The starting design was a 76-residue minibinder with three helices, modelled against a bacterial DUF1330 domain-containing protein. All structures and effects on binding described here came from a structure prediction model, so they are presumably reasonable guesses, but none was measured.

Target: MAKQIPAYLVASSFMAEGHGSLDPYGNAIHPLMEKYGGELLVGGDPKQFMDMYEGEWKEGARFTLFRFPSMDALQSFWNSEDYQKVKHLRTDVIPPNFTFGVEGFDMEAWEKEHSNA

Starting binder: SITLREVLERIRALRRVSKDSPDANVRAAAFRTAMSMAGGGSWDPAELLRKGRAMLEANRAELSPEGFRRLERILQ

Structure prediction before any mutation:
């Protein structure tokens, strides 16, 4: 089987007291996570799980990390009609700080290119 | 009274169940409960736990009694 390089959806939003519920968003995205292979690795208040070594994290900003089996899977999820029609369940409730995808390093490919250098 | 660290441990346990359970309905309920607790706008551990219990209850109809009990135990 071809090896897939994981990709990560990195997201942050500002949470303020009194915002509407994110439960509708969480409920709606679960079947999409199952369909595209997304896995919630961490999420919520950084004070609960983030060990800050350098720099500062913006007060009130949350952090969420999903892993997908590949960049193609992550992009298929994000660009899907099914996700785009429910994205507002999040963006209408809390303002985004950032949302982006990154692909992991392909160590196998790098090693093949450099194995006989 | 429950601490924030204890709530985080429960969220972590729910995330493991949402990945590892062979029962799709248990995975869905665990995922939704963890997301509800993590997505809360409060620093109050008791309120976060209450939100998790409410979300689990909202998913009861889709769960076997055994599945519901498993998730309920995590939230105790």
């Amino acid at each position: 089987m071809a090896k897939q390089i994981p990709a990560y959806l990195v997201a942050s939003s500002f949470m303020a007291e009194g915002h509407g519920s994110l439960d509708p968003y969480g409920n709606a995205i679960h079947p999409l996570m199952e369909k595209y292979g997304g896995e919630l690795l961490v999420g919520g208040d950084p004070k609960q799980f983030m060990d800050m070594y350098e720099g500062e994290w913006k007060e009130g900003a949350r952090f969420t990390l999903f892993r997908f089996p590949s960049m193609d899977a992550l992009q298929s999820f994000w660009n899907s009609e099914d996700y785009q029609k429910v994205k507002h369940l999040r963006t209408d409730v809390i303002p985004p700080n950032f949302t982006f995808g990154v692909e992991g390093f392909d160590m196998e490919a790098w090693e093949k290119e450099h194995s006989n250098a | 009274s429950i601490t924030l660290r204890e709530v985080l441990e429960r969220i972590r346990a729910l995330r493991r169940v949402s990945k590892d359970s062979p029962d799709a309905n248990v995975r869905a309920a665990a995922f939704r409960t963890a997301m509800s607790m993590a997505g809360g706008g409060s620093w109050d551990p008791a309120e976060l736990l209450r939100k998790g219990r409410a979300m689990l209850e909202a998913n009861r109809a889709e769960l076997s009694p055994e599945g519901f009990r498993r998730l309920e135990r995590i939230l105790q």

Binder helix 2 lay along a helical stretch of the target, from target D23 to E34, and the binder backbone at A38 and G40 hydrogen-bonded to target R62. On binder helix 1, L4 and L8 rested against target Q48, while K19 formed a salt bridge with E39 on a target strand. Binder helix 3 reached target D23 through M55. Mutations below always refer to the binder.

G39F changed the end of helix 2, where the glycine only grazed target L22 and R62. Predicted binding improved, and this mutant became the running best. The phenylalanine settled against target M15, L22, G43, G44 and I94, with a backbone hydrogen bond to target H19. Its ring probably filled a largely nonpolar space that glycine had left empty.

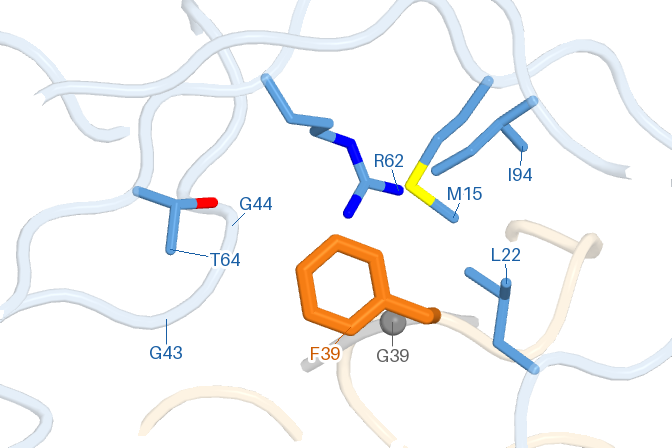
G39F with target M15, L22, G43, G44 and I94, showing the old residue in gray, the new one in orange and the target's residues in blue. The close-ups each come from a single predicted structure, whose polar contacts are dashed; the description keeps to bonds found in a majority of the models.

M55I replaced the helix 3 methionine that leaned on target D23. The mutant ranked worse and was dropped. It could not be placed reliably on the target, so its contacts were unknown, but a shorter, branched side chain may have lacked methionine's reach.

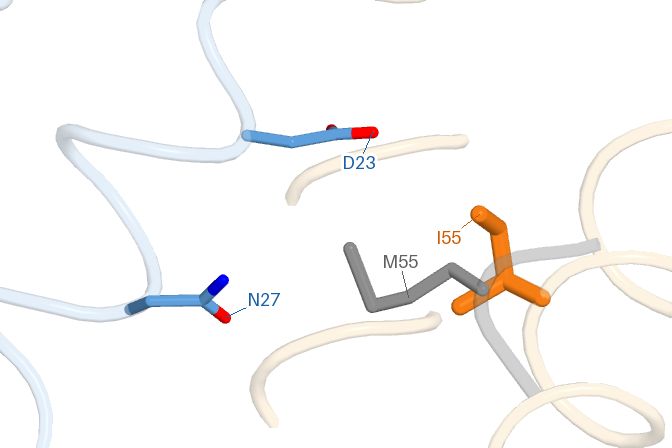
M55I beside target D23 and N27.

W43P removed a loop tryptophan that, in the running best, lay against target P46 and R62. Computed binding went up, and the mutation was kept alongside G39F. The proline had no lasting contact with the target, but binder R15 gained a salt bridge to target E39 and binder F39 reached target T64, while a few other contacts were lost. Proline restricts the backbone, so the benefit may have come indirectly from the shape of the loop.

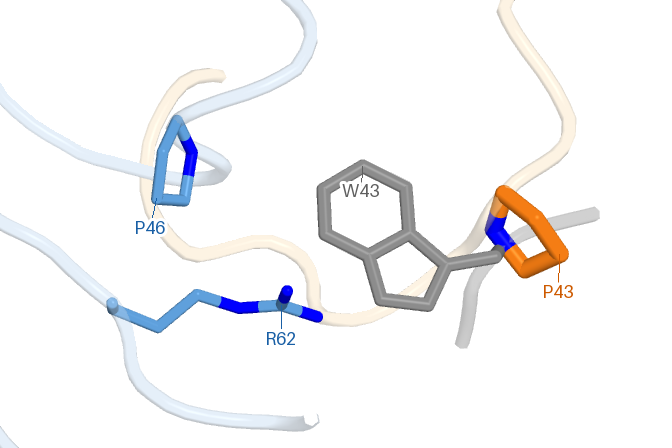
W43P with target P46 and R62.

R15Y/A28P/A38G/G41K altered four binder positions. R15 had paired with target E39 and touched L40 and L41, and A28 had sat against target H30. A38 had only brushed target G43 to D45, as had G41 with target M15 and H19. Predicted affinity decreased sharply. Y15 retained only target L40, P28 still met target H30, G38 made a backbone hydrogen bond to target R62, and K41 bonded to the backbone of target G18. Proline and glycine both tend to destabilize helices, which made the helix 2 changes plausible culprits, although neither was tested alone.

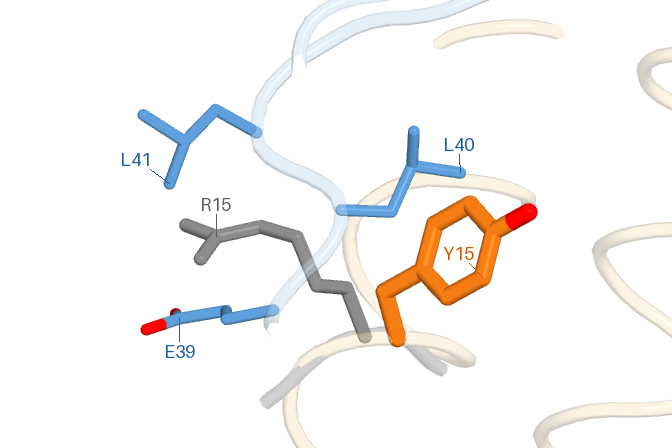
R15Y with target E39, L40 and L41.

R15F/R27G/M35T/A38Y revisited positions 15 and 38, and also replaced R27, the salt-bridge partner of target E34, and M35, which covered target G26. This mutant ranked far worse, and no dependable binding mode emerged. The lost charge pairs, a shorter side chain at 35 or crowding by the tyrosine could each have contributed.

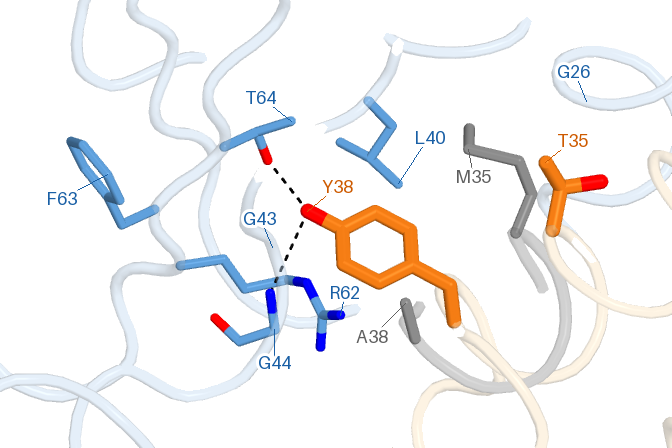
A38Y and M35T near target G26, L40, G43, G44 and R62.

R27L changed only the arginine that paired with target E34. Computed binding went down steeply, and the binder's position became uncertain. Leucine suits a helix but has neither arginine's charge nor its length, which suggested that the salt bridge helped hold helix 2 in place.

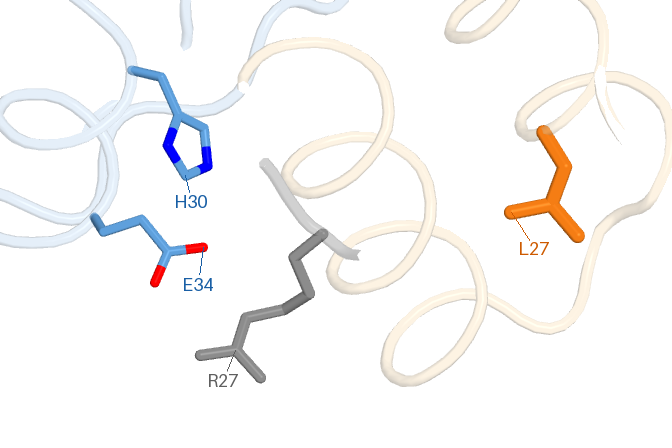
R27L, laid onto the earlier design's pose, with target H30 and E34.

F39S put a small polar residue in place of the ring, which by then contacted target L22, G43, G44 and T64. Predicted binding was reduced, so F39 stayed. Of those partners, serine kept only L22. Both glycine and serine had now ranked below phenylalanine, consistent with a site that rewards nonpolar bulk.

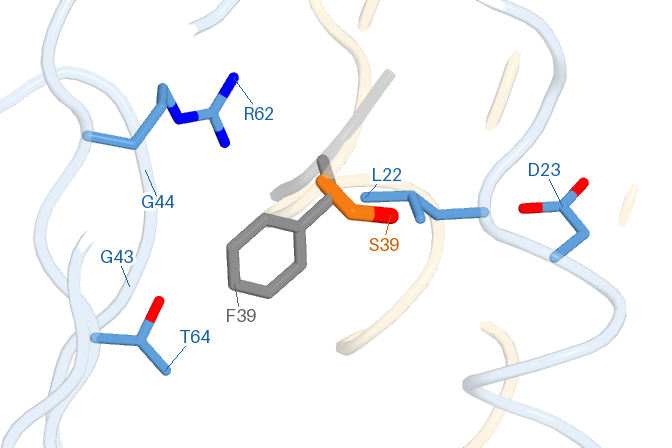
F39S among target L22, G43, G44 and T64.

S36Y exchanged the helix 2 serine that hydrogen-bonded to target D23. The result was a large decrease in predicted affinity, with no trustworthy placement of the binder. Tyrosine also has a hydroxyl, but carries it much farther from the backbone, on a ring that probably did not fit there.

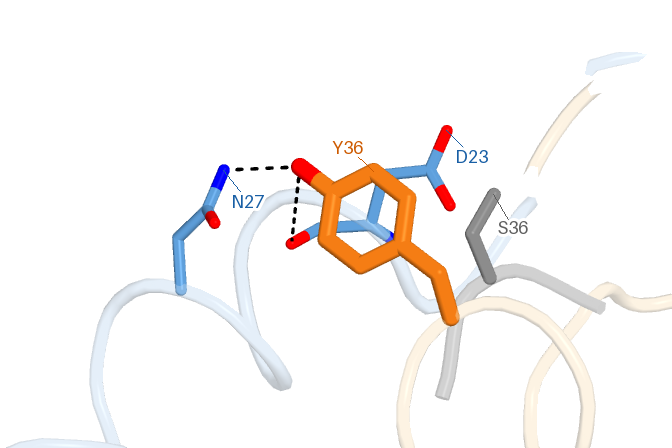
S36Y next to target D23 and N27.

F31L changed the helix 2 phenylalanine nestled among target I29, H30, M33 and F66. It ranked far below the running best, and the complex was too uncertain to read contacts from. Since leucine is also hydrophobic, the size and flat shape of the ring seemed to matter.

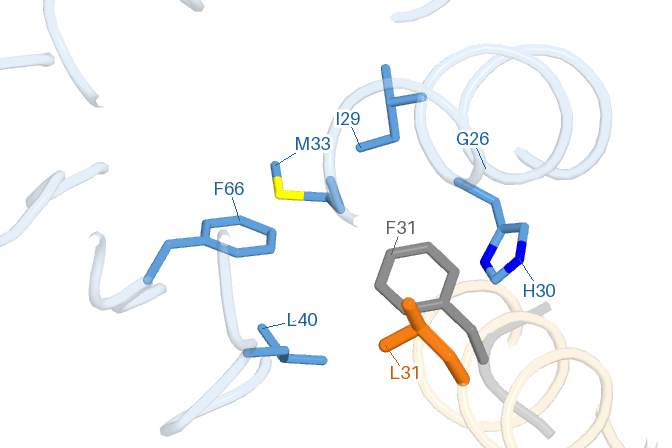
F31L with target I29, H30, M33 and F66.

M55F returned to the methionine beside target D23. Predicted binding was greatly reduced. The phenylalanine still touched D23, so the contacts did not explain the drop. Taken with M55I, it hinted that a flexible, unbranched chain fitted best, whether against the target or within the binder.

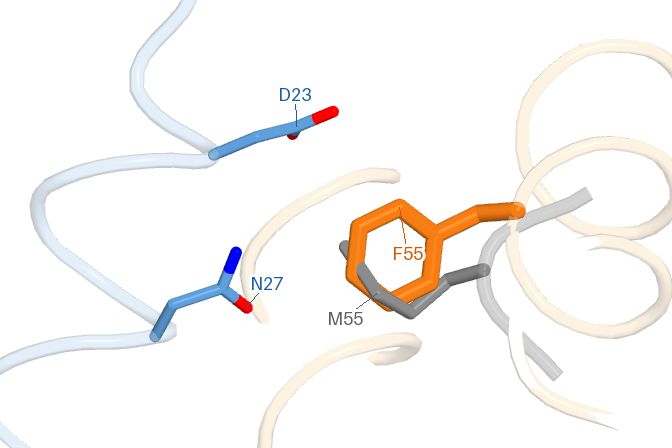
M55F beside target D23 and N27.

A28L/F31V/S36Q/L48E replaced three helix 2 contacts: A28 on target H30, F31 in the patch around target I29 and M33, and S36 on target D23. L48, on helix 3, had only skimmed target Q48. Computed binding went far down, leaving no well-defined arrangement of the two proteins. Losing the F31 ring was a reasonable suspect given F31L, but the four effects could not be separated.

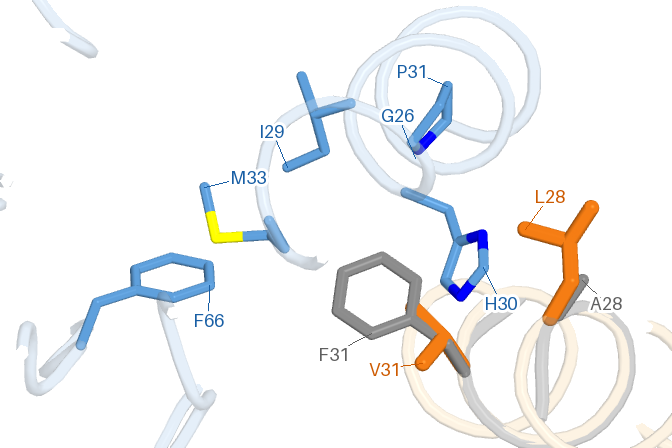
F31V and A28L, laid onto the earlier design's pose, with target I29, H30, M33 and F66.

R32G removed the side chain that lay across target N27. The mutant ranked much worse. Glycine hardly reached N27, and binder F31 gained a contact with target G26 while losing target F66. Lost packing and a floppier helix 2 were both likely costs.

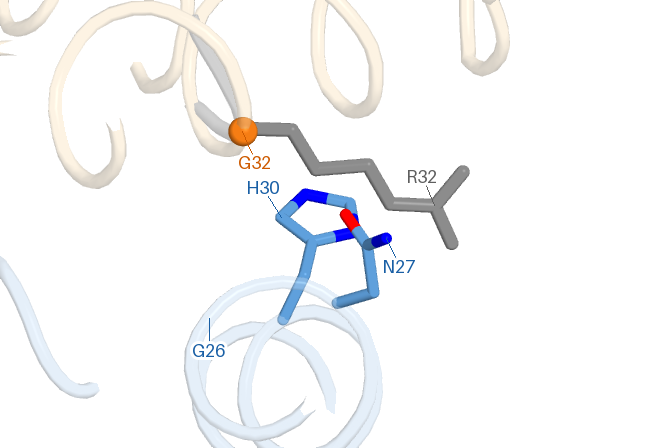
R32G with target G26, N27 and H30.

R15I replaced the helix 1 arginine that bridged to target E39 and rested on target L40 and L41. Predicted affinity increased, making R15I/G39F/W43P the running best. Isoleucine touched only L40, so added contacts could not account for the gain. A compact hydrophobic residue may have suited that leucine better, and the salt bridge may have been dispensable because binder K19 could also pair with target E39.

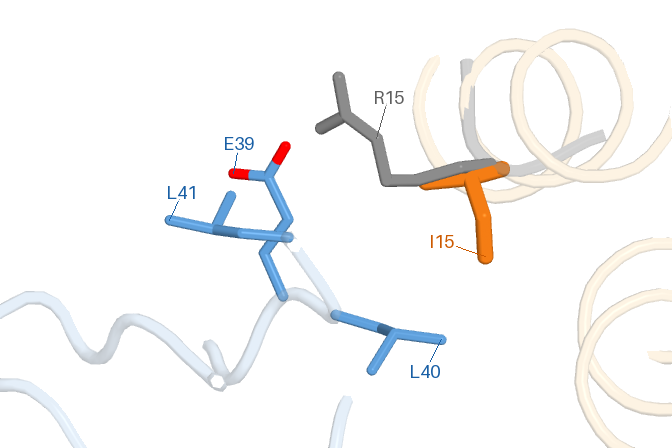
R15I along target E39, L40 and L41.

F31N put a polar amide where the ring met target I29, H30 and M33. A large reduction in predicted binding followed. Asparagine touched and hydrogen-bonded to H30 but lost I29 and M33. The new bond apparently could not make up for the hydrophobic packing given away.

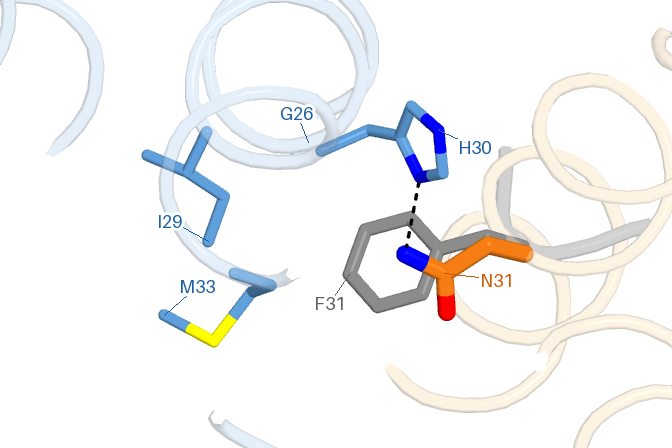
F31N with target I29, H30 and M33.

In L4H/I15L/R32K/N59E, the first three of the old residues had contacted target Q48, L40 and N27, respectively, while N59 on helix 3 had no consistent partner. Computed binding went up, and all four mutations entered the running best. H4 stayed against target Q48 and added a hydrogen bond to it. L15 and K32 kept their predecessors' contacts, and E59 still had no steady one. The hydrogen bond was the most visible change, though this mutant alone could not assign the credit.

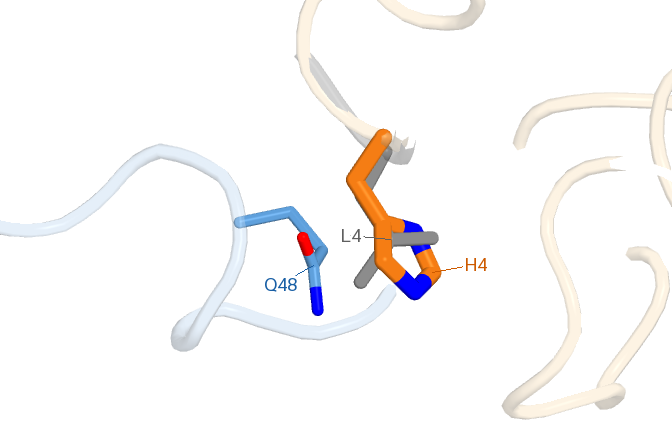
L4H beside target Q48.

H4L reverted just the histidine that bonded to target Q48. It ranked worse, and H4 was retained. Leucine still packed against Q48, but its side chain could not hydrogen-bond to the amide. This isolated a contribution from H4, most likely through that polar interaction.

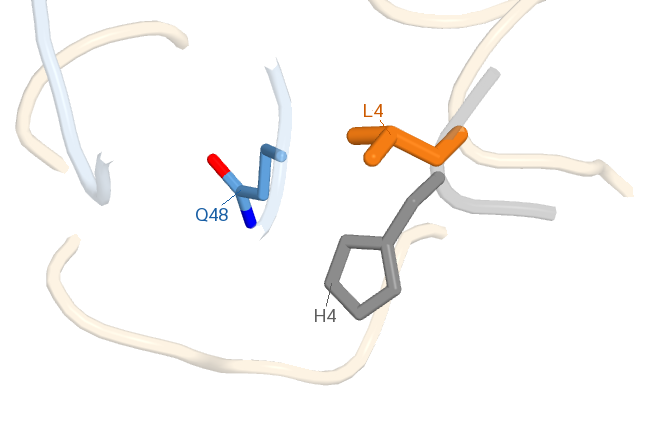
H4L beside target Q48.

L15I/S18Q/A28F/K32G changed L15 on target L40, A28 on target H30 and K32 on target N27, plus S18, which was in marginal contact with target E34. Predicted affinity decreased greatly. I15 kept target L40, Q18 only brushed target H30 and E34, and F28 spread over target N27 and H30. G32 nearly lost target N27, and binder H4 lost its hydrogen bond. Glycine at 32 had already been costly alone and was probably part of the cause, which left the effect of the larger residue at 28 unresolved.

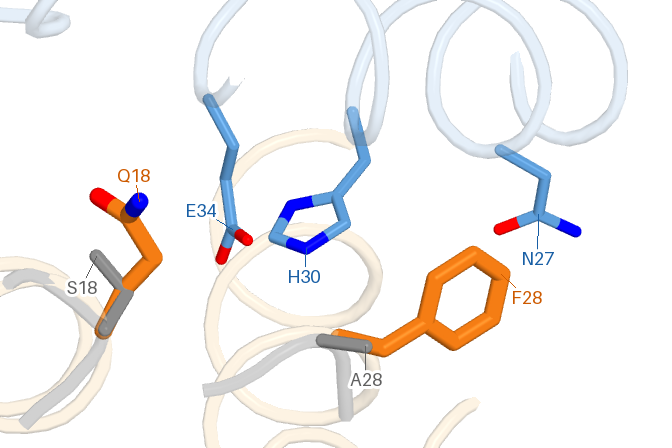
A28F and S18Q with target N27, H30 and E34.

The best design overall was L4H/R15L/R32K/G39F/W43P/N59E, which ranked far better than the start and had a confidently predicted interface.

Final binder: SITHREVLERIRALLRVSKDSPDANVRAAAFKTAMSMAFGGSPDPAELLRKGRAMLEAERAELSPEGFRRLERILQ

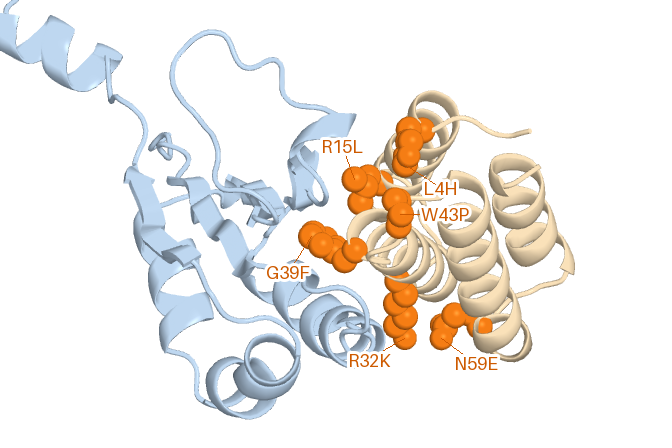
The final complex, with the target in pale blue, the binder in pale orange and the side chains that differ from the start as orange spheres.

Against this target, the predictions favored an interface carried by binder helix 2, with one phenylalanine at 31 against target I29, H30 and M33, and another at 39 against target L22, G43, G44 and T64. Around these they favored arginine at 27 for target E34, a small hydrogen-bonding serine at 36 for target D23, and a long arginine or lysine at 32 across target N27. Binder A28 and M35 also sat in this interface but were never changed alone.

Outside helix 2, the predictions preferred histidine at 4 for target Q48, an aliphatic residue at 15 for target L40, proline over tryptophan at loop position 43, and methionine at 55 beside target D23. They disfavored smaller residues at 31 or 39, loss of the charge at 27, glycine at 32, a bulky ring at 36, and isoleucine or phenylalanine at 55.